# A minibinder at the surface of a FliL protein

The starting design is a three-helix minibinder of 64 residues, set against a flagellar basal body-associated FliL family protein from Desulfovibrio.

Target: GAAQQSPPAGARIERQSDLPRSSGMVLPLPPVTVNLSDPGGRRYLKLGMEVEVNADVSAELKAHSARIRDAVIMLLAGKSYGDISTPDGKVLLKAEIAARLNQILGAQRVVRVYLTDFVVE

Starting design: SESARREKRLEKILEKFHKYFDPETVNQFIDFLEELEESGGSDKKIEALFEIMEAEIKAYEKNQ

Binder helix 2 runs through the middle of the interface. On one side it joins helix 1 against the target loop bearing I13, R15 and Q16. On the other it joins helix 3 against the target helix bearing D88, V91, L92 and A95. All structures and binding effects here are predicted by computation, not measured at the bench.

Each round alters the parent, the best design so far, and changes carry forward only if they improve on it. Residues belong to the binder unless identified as the target's.

## Round 1: N27K and F32Q

N27K with F32Q underperforms the parent in silico by a wide margin. N27 hydrogen-bonds to the backbone of target Q16 in the parent, while F32 covers target K94, A95 and A98. The variant cannot be placed reliably, perhaps because both a polar anchor and a nonpolar one are disturbed.

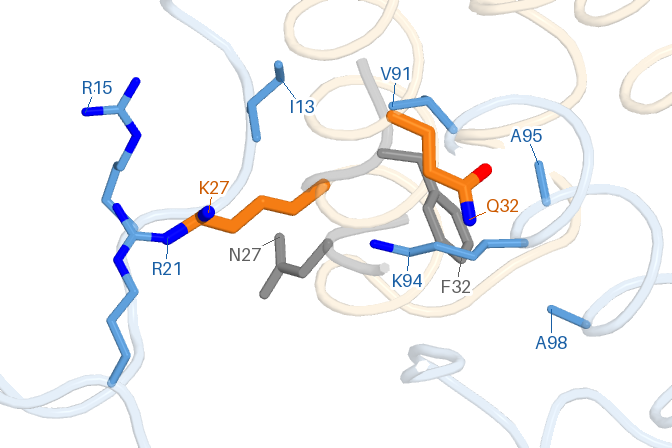
N27K and F32Q near target R15, K94 and A95, with old side chains gray, new ones orange and target residues blue. Each close-up shows one of several predicted models, with close polar atoms joined by dashes; the text goes by what most predictions agree on, which may be fewer bonds.

## Round 2: L49V and I52N

L49V and I52N together underperform badly. The parent's L49 only grazes target L92 and A95, while I52 rests against target E96. No dependable binding geometry emerges, suggesting that helix 3 needs some of the nonpolar bulk removed here.

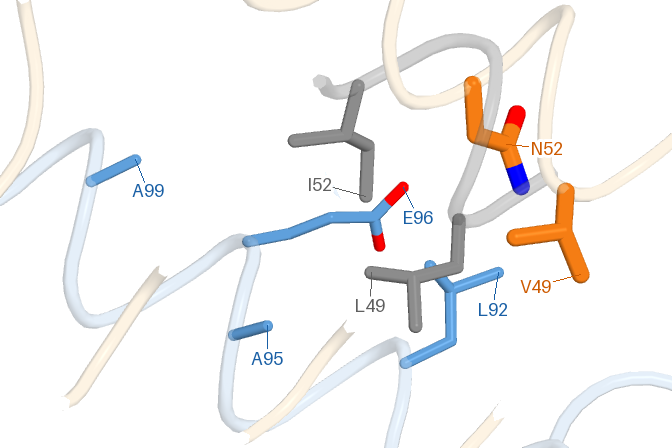
L49V and I52N beside target L92, A95, E96 and A99.

## Round 3: E35S and K45M

With E35S and K45M, the design greatly underperforms. S35 still meets target V91 but gives up the salt bridge to target R112. M45 touches target D88 without lysine's salt bridge or its contact with target G89 and L92. The S42 backbone also releases target D88, so leaving that carboxylate without these polar partners may be the cost.

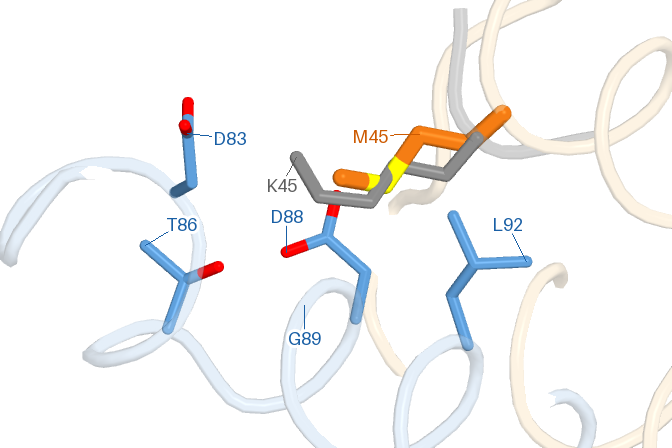
K45M among target D88, G89 and L92.

## Round 4: N27S and I52Y

Pairing N27S with I52Y underperforms severely, and the variant's position on the target is uncertain. Serine may be too short for asparagine's hydrogen bond to the target Q16 backbone, and tyrosine may fit poorly where isoleucine meets target E96.

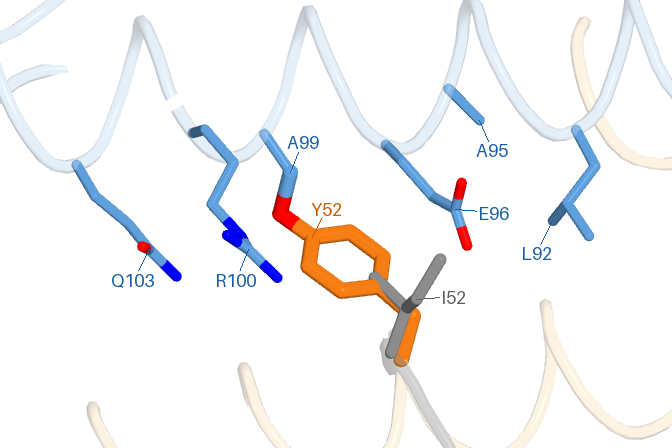
I52Y near target E96, A99 and R100.

## Round 5: E35D and E56D

E35D with E56D roughly ties the parent, which is retained. D35 keeps contact with target V91 but loses the bridge to target R112, and position 56 trades a glancing touch on target A99 for one on target Q108. The bridge appears dispensable, as does the S42 hydrogen bond to target D88, which also goes.

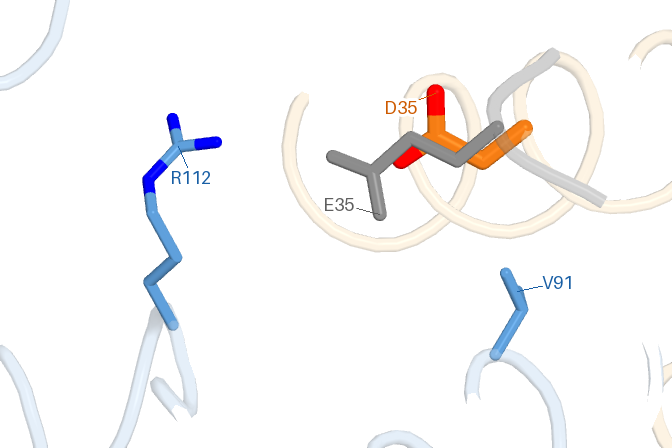
E35D beside target V91 and R112.

## Round 6: E7I and E35R

The variant carrying E7I and E35R underperforms. I7 adds contact with target G10 and A11, while R35 stays on target V91 but brings positive charge close to target K94 and R112. Replacing attraction with repulsion plausibly outweighs the added contact.

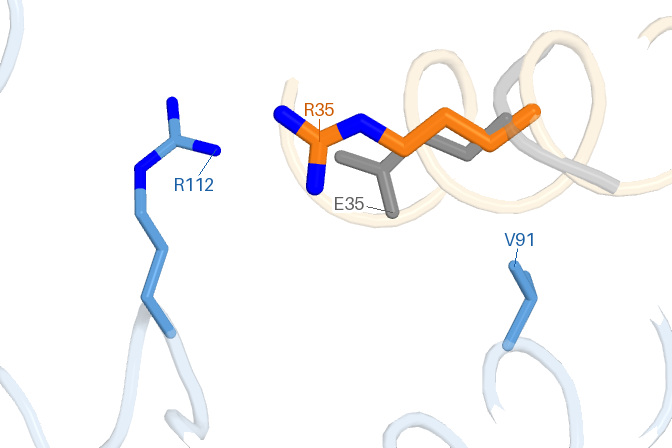
E35R beside target V91 and R112.

## Round 7: L10Y and I52E

L10Y plus I52E underperforms heavily. Positions 10 and 30 both lose their hold on target I13. E52 gains a salt bridge to target R100 but sits against the like charge of target E96. Lost hydrophobic packing and repulsion could both contribute.

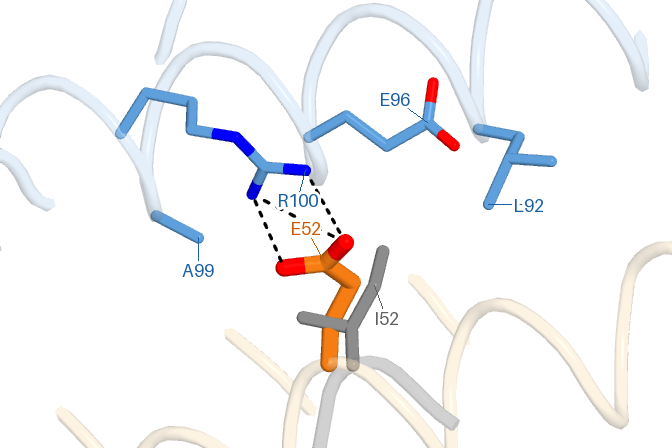
I52E near target E96 and R100.

## Round 8: E34D and K45E

Together, E34D and K45E underperform by a large margin. D34 preserves the salt bridge to target R15, which E37 now joins. E45, however, faces target D88 with a like charge where lysine formed an ion pair, making it the likelier cause. I30 also slips off target I13.

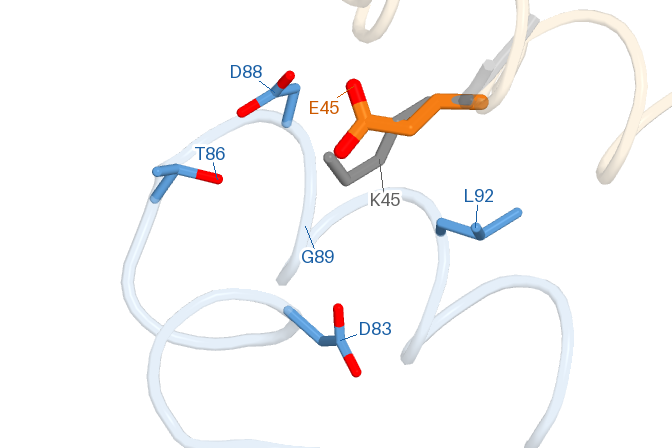
K45E among target D83, D88 and L92.

## Round 9: F29Y and S39L

F29Y with S39L outperforms the parent in silico, and both changes carry forward. L39 meets target P87 and D88 as serine did, but offers more nonpolar surface. Y29 brushes target A95 and A99, where phenylalanine had no lasting contact. Nearby, Q28 gains a hydrogen bond to the target R112 backbone, and F32 shifts from target A98 to V91. Either change could underlie the gain.

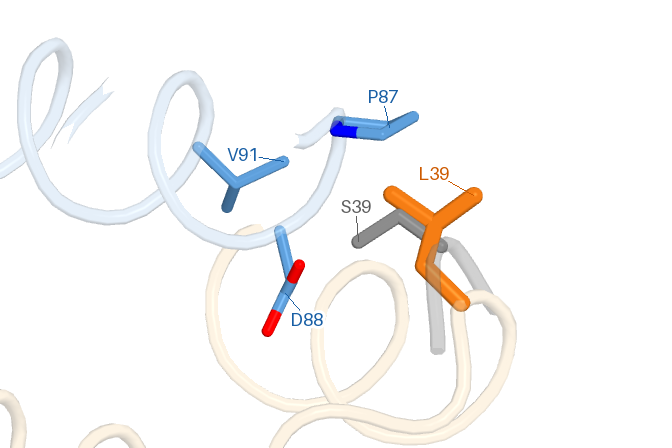
S39L beside target P87, D88 and V91.

## Round 10: T25N and I30D

T25N and I30D greatly underperform the new parent. There, T25 rests on target Q108, and I30 lies against target I13 and R15. The variant has no trustworthy placement, possibly because a carboxylate is costly to bury beside the target's isoleucine.

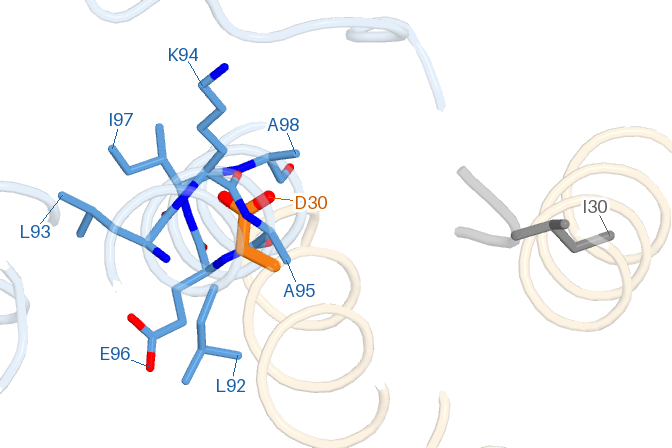
I30D, with the variant laid onto the earlier design's pose and target L92 through A98 drawn.

## Round 11: F32A and E35V

Combining F32A with E35V underperforms sharply. The F32 ring spans target V91, K94 and A95, whereas alanine scarcely reaches the first of these. V35 keeps glutamate's contact with target V91. The missing ring is the likelier explanation, though hydrogen bonds from H18, N27 and Q28 to the target backbone also disappear.

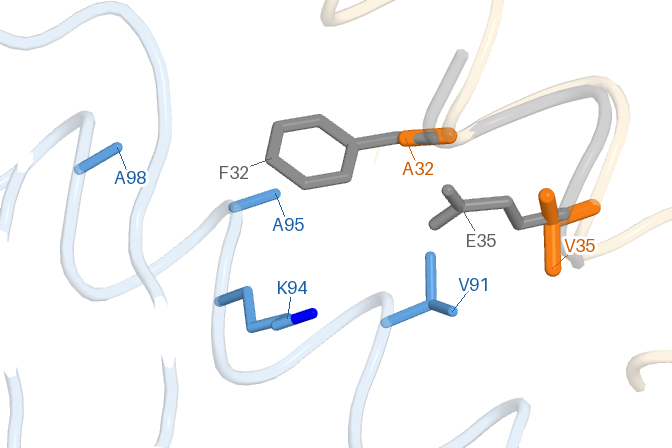
F32A and E35V near target V91, K94 and A95.

## Round 12: D31E and E35V

D31E alongside E35V underperforms. V35 again stays on target V91, but E31 loses aspartate's salt bridge to target R15, and H18 and N27 release the target backbone. Since the charge at 31 is unchanged, side-chain length seems to matter.

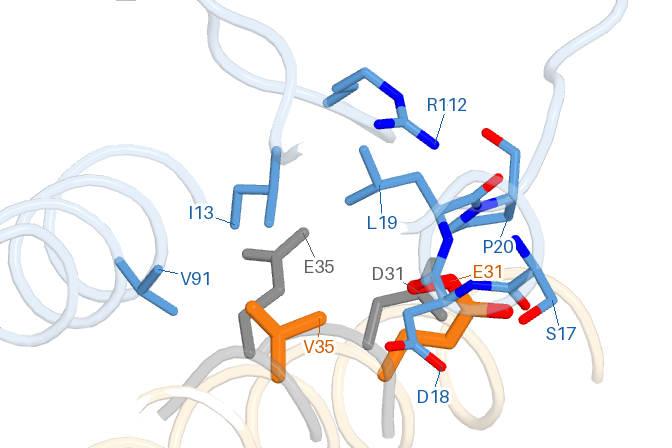
D31E and E35V with target I13, L19, V91 and R112.

## Round 13: Q28M and F32Q

With Q28M and F32Q, the design underperforms. M28 exchanges hydrogen bonds to the backbone of target V110 and R112 for contact with target A98, while staying on target V111. Q32 retains only target A95, suggesting that a flexible amide is a poor substitute for the ring.

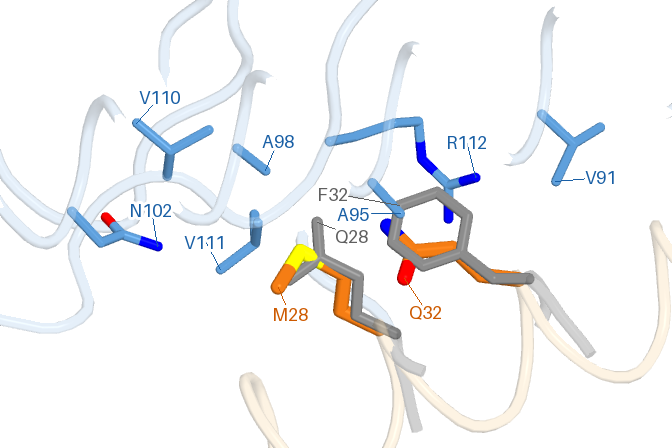
Q28M and F32Q near target A95, A98 and V111.

## Round 14: E7W and P23I

E7W and P23I underperform as a pair. Position 7 goes from grazing target G10 to lying against target P8, but I23 loses proline's contact with target Q16 and only skims target L19. H18 and N27 lose their hydrogen bonds to that loop, so proline may help seat the start of helix 2.

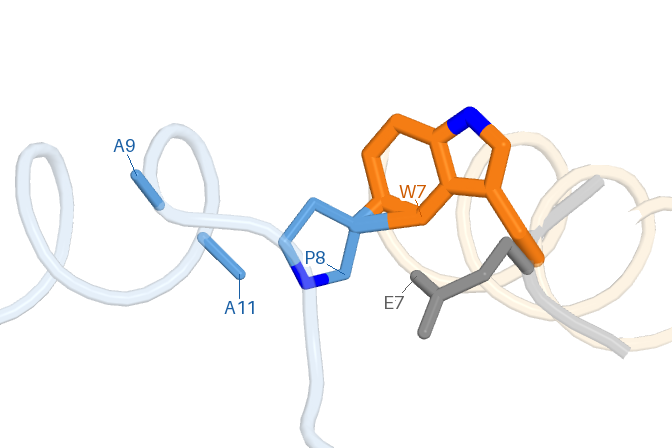
E7W beside target P8, A9 and A11.

## Round 15: F32L and A48V

F32L with A48V underperforms by a long way. V48 meets target L92 as alanine did, while L32 keeps target A95 but loses target V91 and K94. Hydrogen bonds to the target backbone also go. Hydrophobicity alone seems insufficient at 32, although the β-branched valine could also strain helix 3.

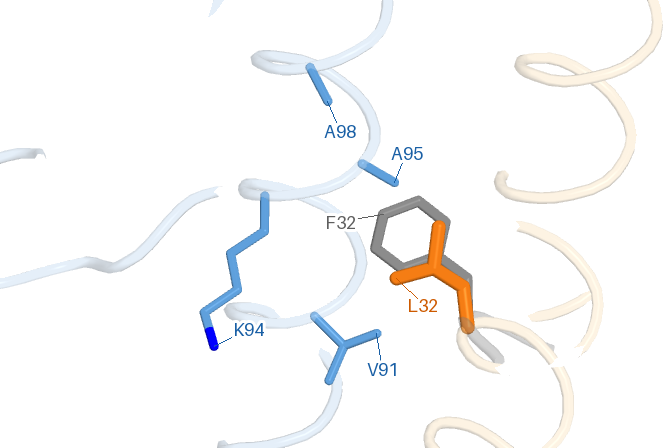
F32L near target V91, K94, A95 and A98.

## Round 16: E7H and Q28Y

The combination of E7H and Q28Y underperforms. H7 remains at the fringe of the interface. Y28 gives up glutamine's hydrogen bonds but lies against target A98, V111 and R112 and bonds to the target V113 backbone. These contacts do not readily explain the result.

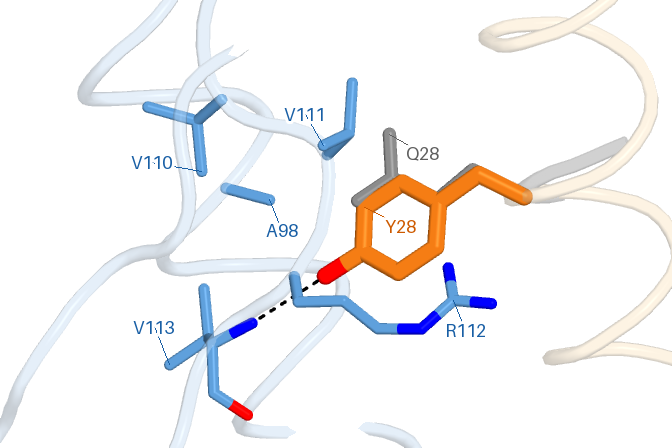
Q28Y among target A98, V111, R112 and V113.

## Round 17: E35F and L49V

E35F and L49V leave the design about level with the parent and are not kept. F35 meets target V91 as glutamate does, and V49, like leucine, only skims target L92 and A95. This tolerance points toward I52N as the likelier problem in round 2.

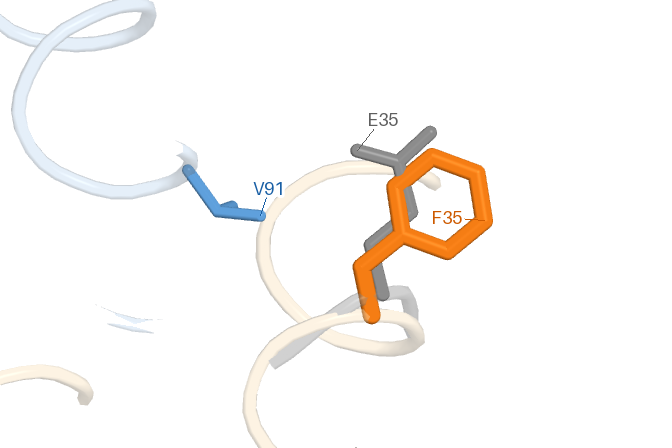
E35F beside target V91.

## Round 18: E7M and F21I

E7M with F21I underperforms drastically. M7 loses even a light touch on target G10, and I21 hardly reaches target Q108, where phenylalanine rested. Y20, D22 and T25 now hydrogen-bond to that glutamine in place of E56, while bonds to the target E14 and R112 backbones vanish. The loop change may shift how the binder sits.

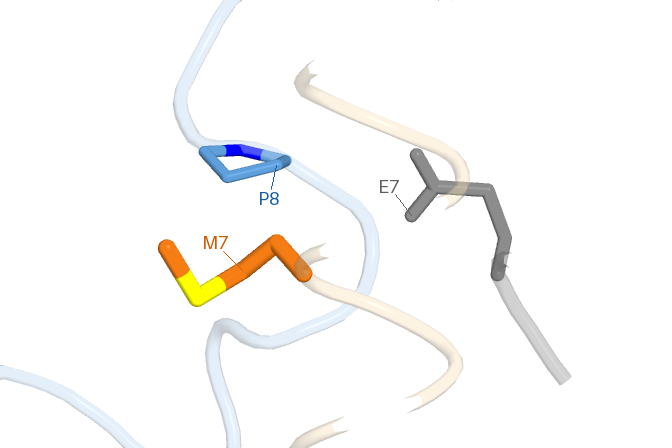
E7M near target P8, with the old binder laid onto the new pose.

## Round 19: Q28M and K45T

Q28M with K45T outperforms the parent in silico, and both changes are kept. M28 trades hydrogen bonds to the target backbone for a nonpolar fit against target A98 and V111. T45 replaces the salt bridge to target D88 with a hydrogen bond and stays on target L92, while S42 regains its backbone bond to target D88.

Threonine, like lysine but unlike methionine or glutamate, can donate a hydrogen bond, which may explain the pattern at 45. Neither change is tested alone, though the result suggests F32Q was the liability in round 13.

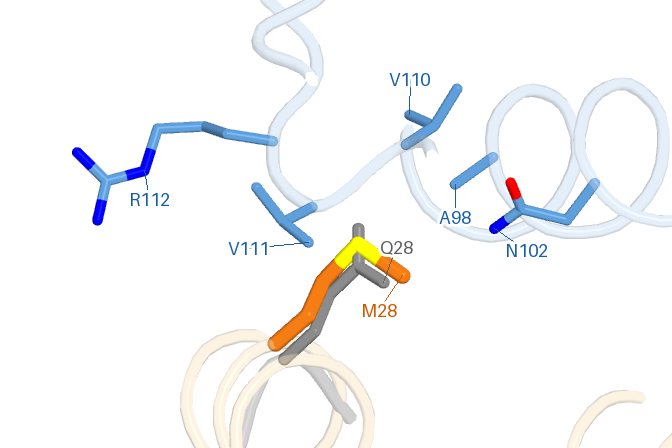
Q28M among target A98, N102, V110 and V111.

## What the target wants from a binder

The best design comes from round 19. It carries Q28M, F29Y, S39L and K45T, far outperforms the start in silico, and has a confidently predicted interface.

Final design: SESARREKRLEKILEKFHKYFDPETVNMYIDFLEELEELGGSDKTIEALFEIMEAEIKAYEKNQ

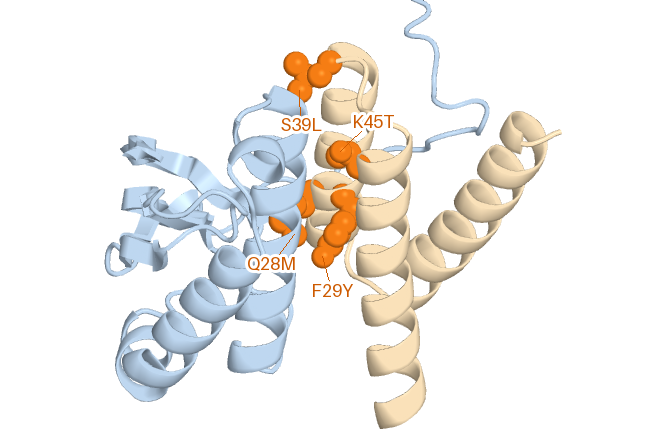
The final complex, with the target pale blue, the binder pale orange and side chains that differ from the start as orange spheres.

Along the target helix, the predictions favor phenylalanine at 32 over target V91, K94 and A95, and isoleucine at 52 by target A95 and E96. Every variant replacing either underperforms, though always with a second change present. They also favor a hydrogen-bond donor at 45 for target D88. Methionine at 28, tyrosine at 29 and leucine at 39 belong to the preferred combination, but their individual shares are unknown.

Along the target loop, predicted binding is best with nonpolar L14 and I30 around target I13, acidic D31 and E34 facing target R15, and H18 and N27 bonding to the target backbone. F21 and P23 also appear worth keeping.

Positions 35 and 49 allow some variety, and added contact at 7 brings no evident benefit. The predictions disfavor negative charge at 30, 45 or 52, positive charge at 35, a longer acid at 31, and smaller or polar replacements for the ring at 32.